How does a nanobody grip a surface that is part grease and part charge? The target here, a tail assembly chaperone, presents helices rich in methionine and other hydrophobic residues, bordered by loops bearing aspartate, glutamate and lysine. A binder has to cover the first kind of surface while getting along with the second.

The target sequence: MSKIVNITDKLNFEENPALQIGEMQVEVHADAETVLRLMGTFKDKDEADINTVTEMMGLLFDPEAVEQLCAMKKDGKKLSAKSLMVIVQEAMNLVMGEDSPGEQ

The starting nanobody: QWQLVESGGGLVQAGGSLRLSCTASGFIAGIYLTGWYRQTAGNEREWVAFILKKGITYYADSVKGRFTISRDNAKNTVYLQMNSLKPEDTAVYYCATIGLLPGLIRVYWGQGTPVTVSS

Folding the sequences together gives this model.
Amino acid sequence: MSKIVNITDKLNFEENPALQIGEMQVEVHADAETVLRLMGTFKDKDEADINTVTEMMGLLFDPEAVEQLCAMKKDGKKLSAKSLMVIVQEAMNLVMGEDSPGEQ
Amino acid sequence: QWQLVESGGGLVQAGGSLRLSCTASGFIAGIYLTGWYRQTAGNEREWVAFILKKGITYYADSVKGRFTISRDNAKNTVYLQMNSLKPEDTAVYYCATIGLLPGLIRVYWGQGTPVTVSS
Repeated sequence: MSKIVNITDKLNFEENPALQIGEMQVEVHADAETVLRLMGTFKDKDEADINTVTEMMGLLFDPEAVEQLCAMKKDGKKLSAKSLMVIVQEAMNLVMGEDSPGEQ
Repeated sequence: QWQLVESGGGLVQAGGSLRLSCTASGFIAGIYLTGWYRQTAGNEREWVAFILKKGITYYADSVKGRFTISRDNAKNTVYLQMNSLKPEDTAVYYCATIGLLPGLIRVYWGQGTPVTVSS
């Protein structure tokens, strides 16, 4: 029988942070794999184009959350494209170790 | 305006060490996330090392244990200490800072500093 070693106690499993958007709390993936993949999206680009932003959304959020964000309405008005960029930027701040808005 | 000034590149024998520096100035100083990429001829830039504002570091598998990234926030400078250099580490090394500006995610690149590791 093969030797089995349990290393669970040696691992760090922290909960992901979340963004509050209106009434909704949206989980943000902040694990090491997500950070590594985000850094790979820039390659030799000077600016995040729409394809890069879309890729970042897929890394930062669950597919269900992306659908909810795209369908979100407040007072009958849909979330603007500019607001989606703000959401991605705030999620990036949480993942990259920046403090929440209103902090140091 | 803004600058990212890289220094410390050059020619070194295999097994040697180099220390790269990247100093940010202008409007990008003090608030952006900074890391190192490298590029060999005919290939895309590949990520090497990154440091978060909180001091958490990440390294590509190919450089773990040999390279150390660090930051001096007072000087807006990021360092890459490269030890036990191999010929495979030969590349142009680019400092990059990621700016999360209102309505814009932008990458600010340095001009690149060549590193050559000879056998």

Residues are numbered sequentially along each chain, without an antibody numbering scheme. Each round tests a binder mutation against the reference, the best design so far. All structures and binding outcomes are computed predictions, not measurements.

Q: Would you expect mutating leucine 104 to arginine, in CDR3, to destabilise the complex?

A: No, the complex is predicted to be stabilised, and this variant becomes the reference. Both residues lie against target Glu47 and hydrogen bond through their backbone to target Gln89. Arginine adds a salt bridge with Glu47, and that charge pairing probably explains the gain.

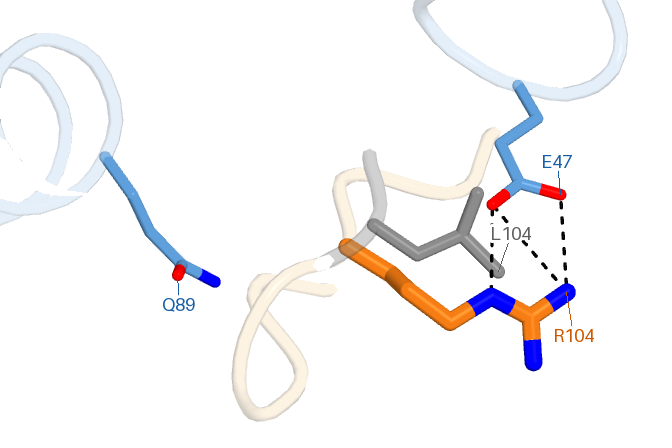
Leucine 104 to arginine, with the old side chain in gray, the new one in orange, and target Glu47 and Gln89 in blue. Here and below, any dashes link polar atoms that lie close in one sampled model; the text goes by what most predictions agree on, which may be fewer bonds.

Q: Does changing leucine 101 to methionine, in CDR3, make the binder less effective?

A: No, it is predicted to bind about equally well, and the reference stands. Either residue meets target Gln89 through a backbone hydrogen bond, which seems indifferent to this side-chain swap.

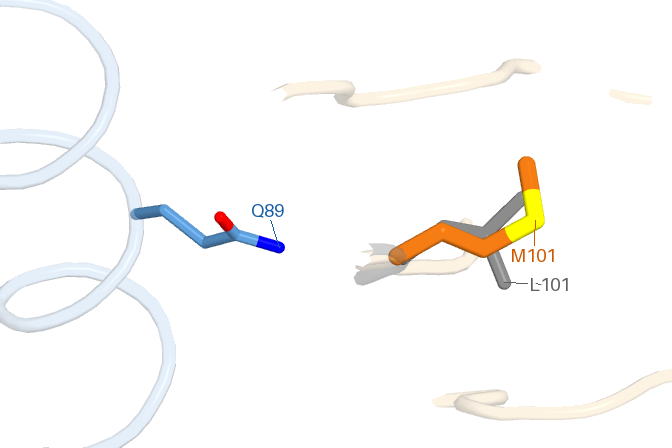
Leucine 101 to methionine, beside target Gln89.

Q: Is arginine 106 to asparagine, in CDR3, affinity-enhancing, affinity-reducing or affinity-neutral?

A: Affinity-reducing, by prediction. Arginine rests against target Glu47 and hydrogen bonds to the backbone of target Asp46. The shorter, neutral asparagine may serve this acidic loop less well, but the variant cannot be placed reliably on the target, so its contacts are unknown.

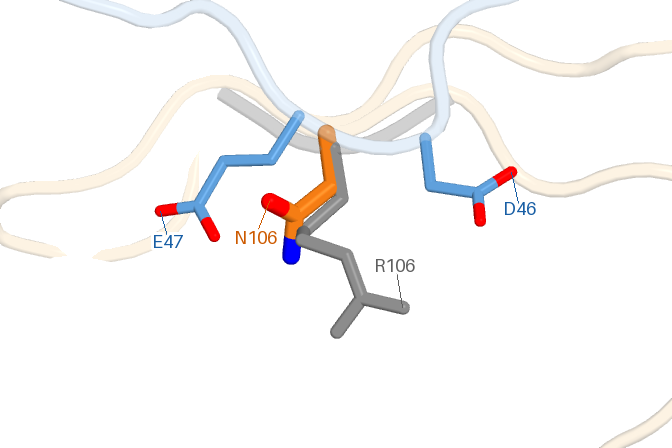
Arginine 106 to asparagine, with target Asp46 and Glu47.

Q: Would arginine 106 to serine be worth keeping?

A: No, predicted binding declines, so arginine stays. Serine only grazes target Asp46 and Glu47, and binder contacts elsewhere with target Met39 and Lys43 drop away. It is probably too short to engage the loop.

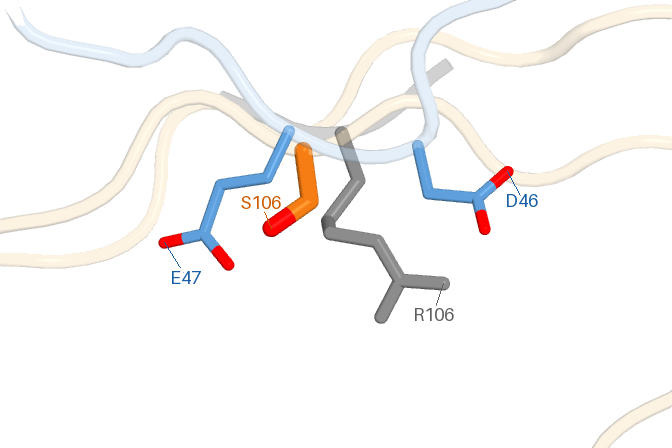
Arginine 106 to serine, with target Asp46 and Glu47.

Q: Should we expect leucine 33 to valine, in CDR1, to destabilise the complex?

A: No, the modelled complex is more stable, and valine joins the reference. It keeps leucine's contacts with target Met39 and Met96, while binder Lys54 gains contact with Met96 and a hydrogen bond to the backbone of target Val95. The smaller hydrophobic group may let neighbouring CDR2 settle closer.

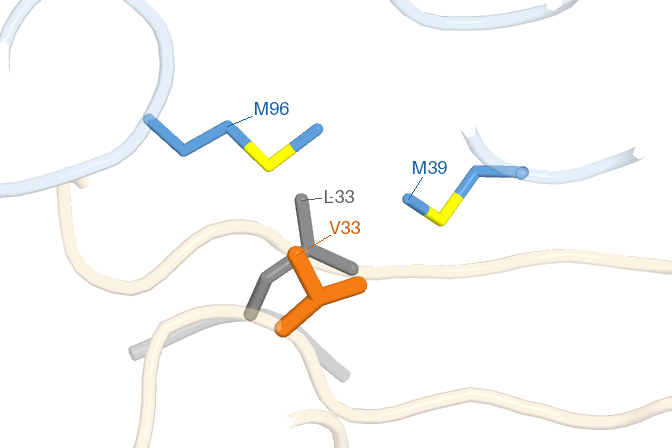
Leucine 33 to valine, with target Met39 and Met96.

Q: Does phenylalanine 50 to proline, in CDR2, render the binder less effective?

A: No, it is predicted to be far more effective, and proline is carried forward. Phenylalanine touches target Val35, Leu36 and Met39. Proline here touches only Met39, which binder Tyr37 now also packs against. A compact residue may seat better on this helix, though the contacts alone do not explain so large a gain.

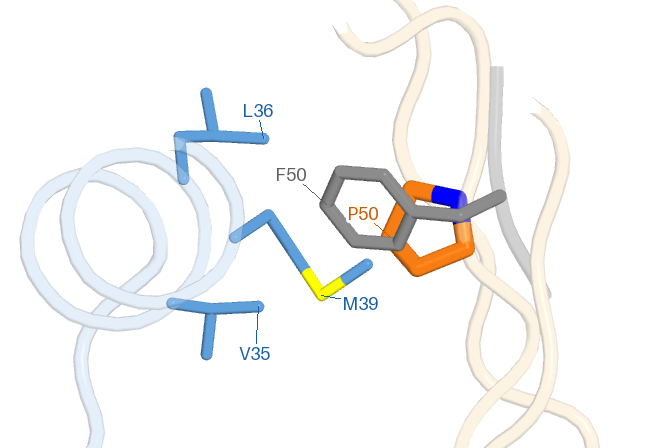
Phenylalanine 50 to proline, with target Val35, Leu36 and Met39.

Q: How would you categorise arginine 104 to isoleucine: enhancing, reducing or neutral for affinity?

A: It reduces predicted affinity. Isoleucine still touches target Glu47 and keeps the backbone hydrogen bond to target Gln89, but it cannot form the salt bridge. With leucine and isoleucine both trailing arginine, charge looks like the useful feature.

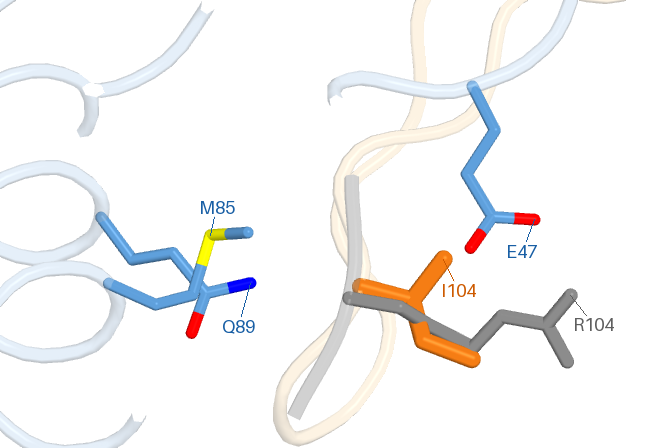
Arginine 104 to isoleucine, with target Glu47, Met85 and Gln89.

Q: If isoleucine 98 to phenylalanine were adopted in CDR3, would it earn its place?

A: No, computed binding falls sharply. Isoleucine sits against target Met39 and Phe42, and the aromatic ring additionally reaches target Leu38, Met92 and Met96. However, binder Tyr37, Trp47 and Leu52 lose their packing against target Lys43, Met39 and Met96, respectively. The ring may win its contacts by crowding the surrounding interface.

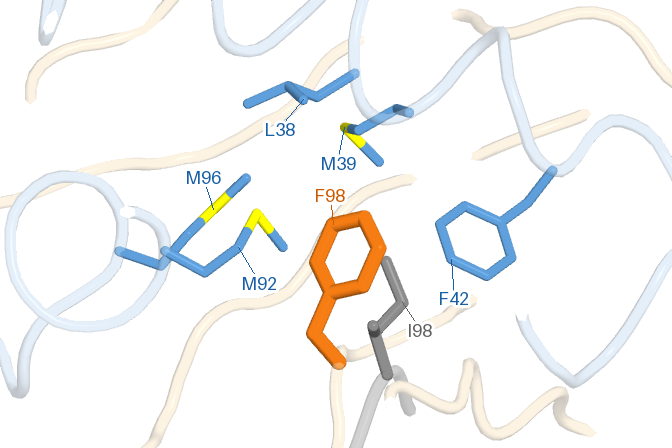
Isoleucine 98 to phenylalanine, among target Leu38, Met39, Phe42, Met92 and Met96.

Q: Would you expect isoleucine 105 to valine, in CDR3, to destabilise the complex?

A: Yes, the predicted destabilisation is large. Valine retains contact with target Phe42 and Ala48, including the backbone hydrogen bond to Ala48, but no longer reaches target Met56, Met85 or Gln89. Removing just one carbon probably leaves a largely hydrophobic pocket underfilled.

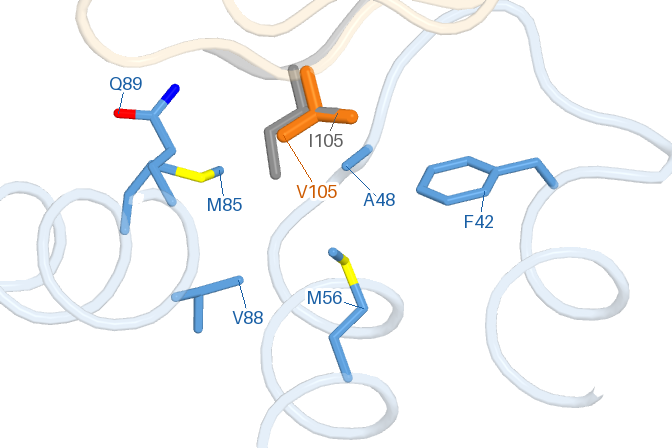
Isoleucine 105 to valine, among target Phe42, Ala48, Met56, Met85 and Gln89.

Q: Does isoleucine 98 to threonine make the binder less effective?

A: Yes, far less effective in the prediction. Threonine keeps contact with target Phe42 but loses target Met39, and it brings a hydroxyl into greasy surroundings. Together with the phenylalanine result, this suggests that the position needs both moderate size and hydrophobicity.

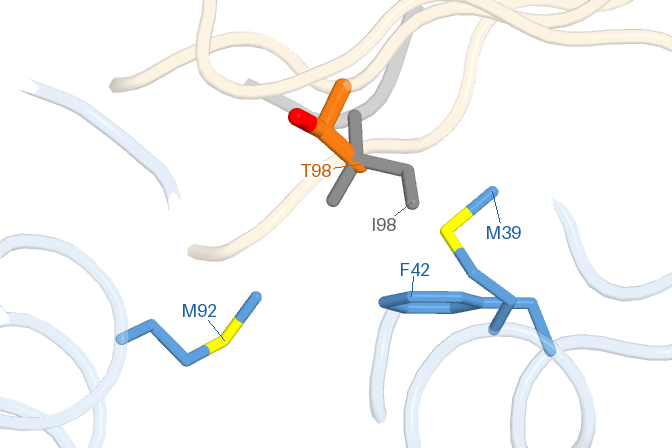
Isoleucine 98 to threonine, with target Met39, Phe42 and Met92.

Q: Does leucine 52 to isoleucine, in CDR2, enhance affinity, reduce it or leave it alone?

A: It reduces computed affinity, so leucine stays. Both isomers touch target Val35 and Met96, and the contacts offer no clear explanation. Branching closer to the backbone may simply fit less comfortably.

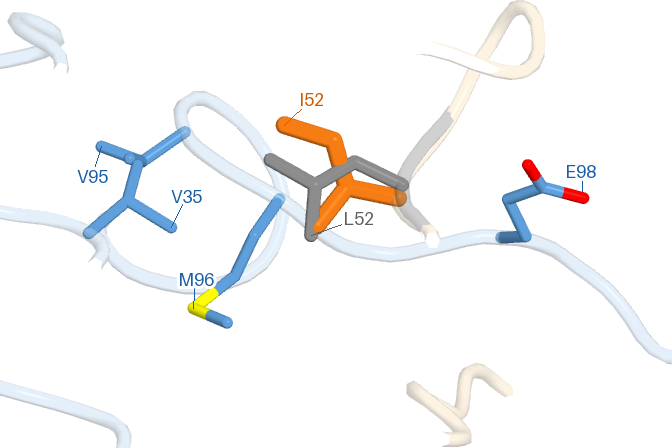
Leucine 52 to isoleucine, with target Val35, Val95, Met96 and Glu98.

Q: Would tyrosine 32 to valine, in CDR1, be worth keeping?

A: Yes, predicted binding improves, giving a new reference. Tyrosine only brushes target Met96 and Glu98, whereas valine packs against Met96. Binder Trp47 and Lys54 also gain hydrogen bonds to the target backbone at Leu36 and Val95, respectively. A small nonpolar residue seems to allow a closer fit.

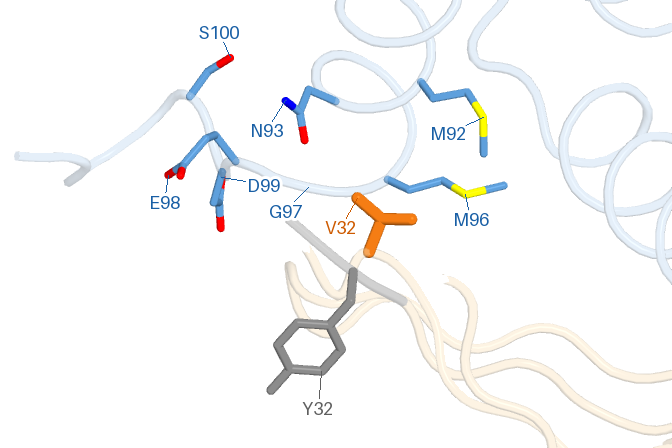
Tyrosine 32 to valine, with target Met92, Asn93, Met96, Gly97 and Glu98.

Q: Is arginine 106 to histidine likely to destabilise the complex?

A: No, predicted stability stays about the same, and the reference keeps arginine. Arginine now just rests against target Glu47, while histidine hydrogen bonds to that residue and to the backbone of target Asp46. Unlike serine, it apparently has enough reach to engage the loop.

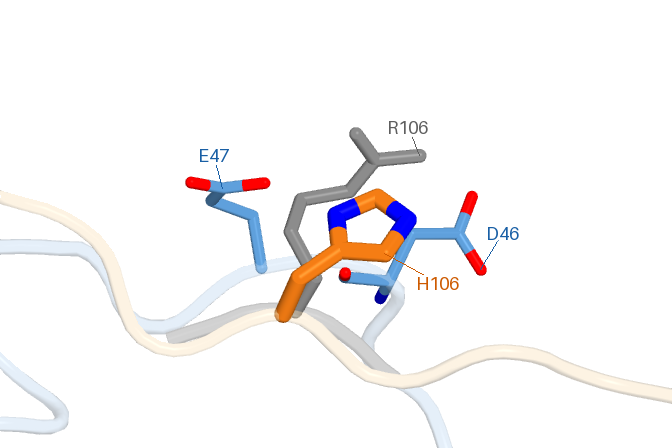
Arginine 106 to histidine, with target Asp46 and Glu47.

Q: Does leucine 52 to aspartate render the binder less effective?

A: Yes, it is expected to bind less well. Aspartate keeps contact with target Met96 but loses target Val35, and binder Val32 and Tyr37 lose packing too. A carboxylate is costly to strip of water, which probably makes it a poor match for this nonpolar patch.

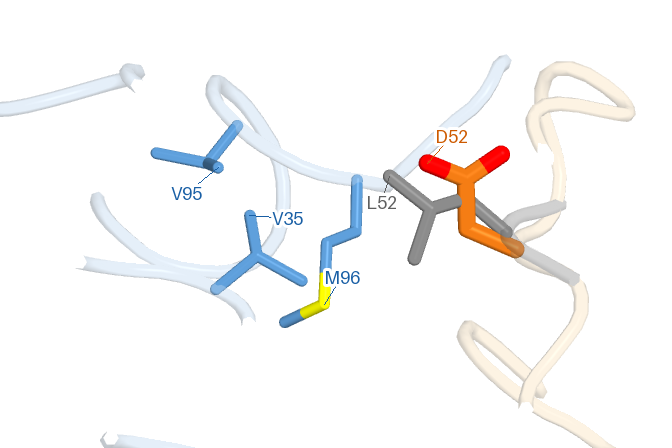
Leucine 52 to aspartate, with target Val35, Val95 and Met96.

Q: Is proline 50 to arginine affinity-enhancing, affinity-reducing or affinity-neutral?

A: Strongly affinity-reducing, as modelled. In the current reference, proline nestles against target Leu36 and Met39. Arginine still touches Met39 and hydrogen bonds to the Leu36 backbone, but binder Tyr37 loses its hydrogen bond to the Met39 backbone, and binder Glu44 its salt bridge with target Lys43. As with phenylalanine, bulk here may disturb how the nanobody sits.

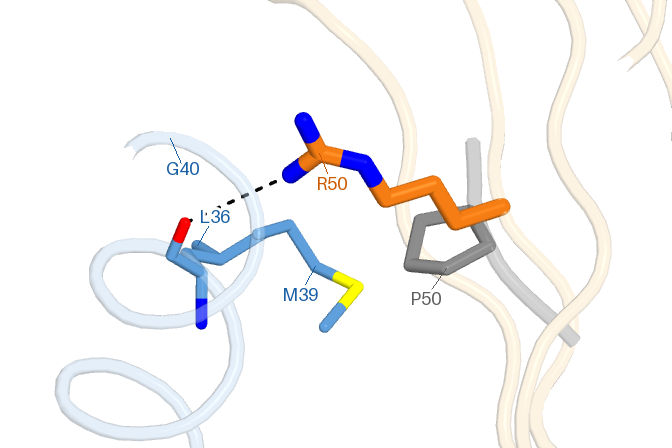
Proline 50 to arginine, with target Leu36, Met39 and Gly40.

Q: If valine 32 to alanine were adopted, would it be worth keeping?

A: Not especially; predicted binding barely changes, and valine stays. Both residues contact target Met96, suggesting that the earlier gain owes more to shedding tyrosine's bulk than to valine's particular shape.

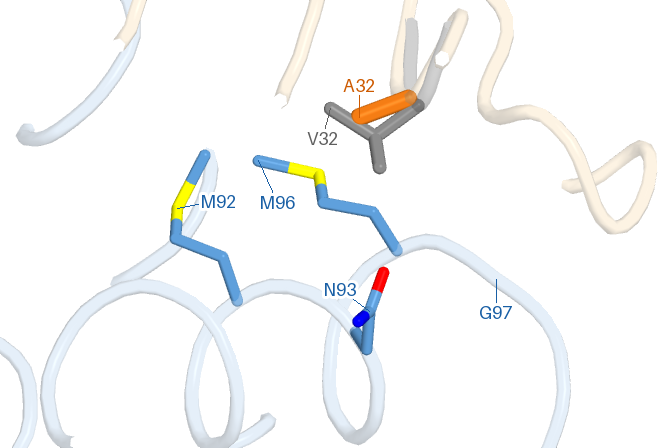
Valine 32 to alanine, with target Met92, Asn93, Met96 and Gly97.

Q: Would you expect glycine 103 to phenylalanine, in CDR3, to destabilise the complex?

A: No, computed stability is about the same, and the reference is unchanged. Glycine skims target Met85 and Gln89, while the ring lies against target Lys82 and Val86. These new contacts may be too peripheral to matter.

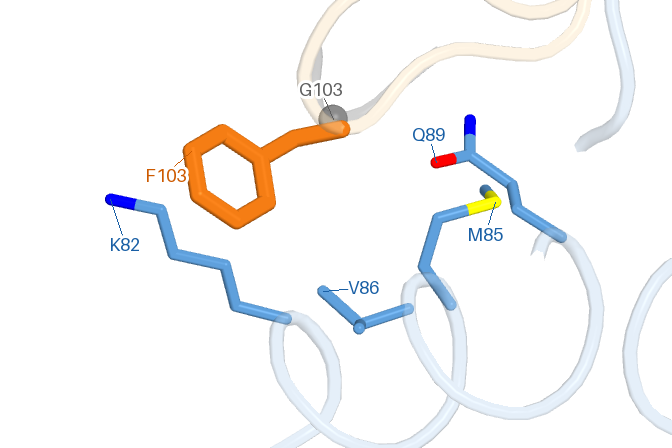
Glycine 103 to phenylalanine, with target Lys82, Met85, Val86 and Gln89.

The best design overall combines tyrosine 32 to valine, leucine 33 to valine, phenylalanine 50 to proline and leucine 104 to arginine. It is predicted to bind far better than the start, and its interface is modelled with confidence.

Its sequence: QWQLVESGGGLVQAGGSLRLSCTASGFIAGIVVTGWYRQTAGNEREWVAPILKKGITYYADSVKGRFTISRDNAKNTVYLQMNSLKPEDTAVYYCATIGLLPGRIRVYWGQGTPVTVSS

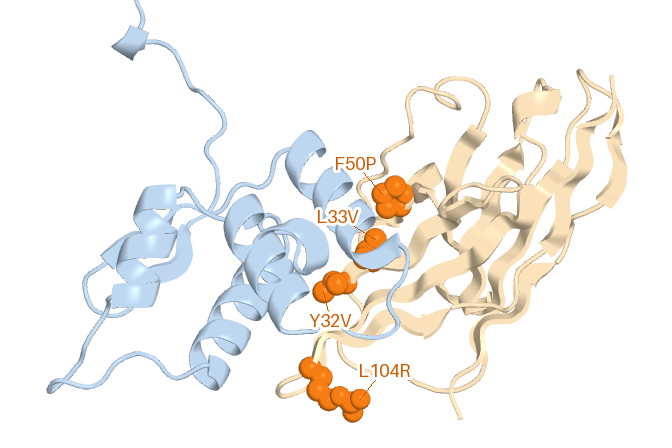
The final complex, with the target in pale blue, the binder in pale orange and the side chains that differ from the start as orange spheres.

So what does this target want? The predictions favour closely fitted hydrophobic side chains at the centre: binder Ile98 against target Met39 and Phe42, binder Ile105 reaching target Met56 and Met85, and binder Leu52 against target Val35 and Met96. Around them, compact residues do best, with valine or alanine at binder position 32, valine at 33 and proline at 50. Framework residues Tyr37, Glu44 and Trp47 add contacts with the target helix running from Leu36 to Lys43, though no round tests them directly.

At the target's acidic loop, the predictions favour a positive charge at binder position 104 to pair with target Glu47, and arginine or histidine at 106. Binder positions 101 and 103 tolerate the mutations tried. What the predictions discourage is bulk at 50, an aromatic or polar residue at 98, a shorter side chain at 105, altered branching or negative charge at 52, and small neutral residues at 106.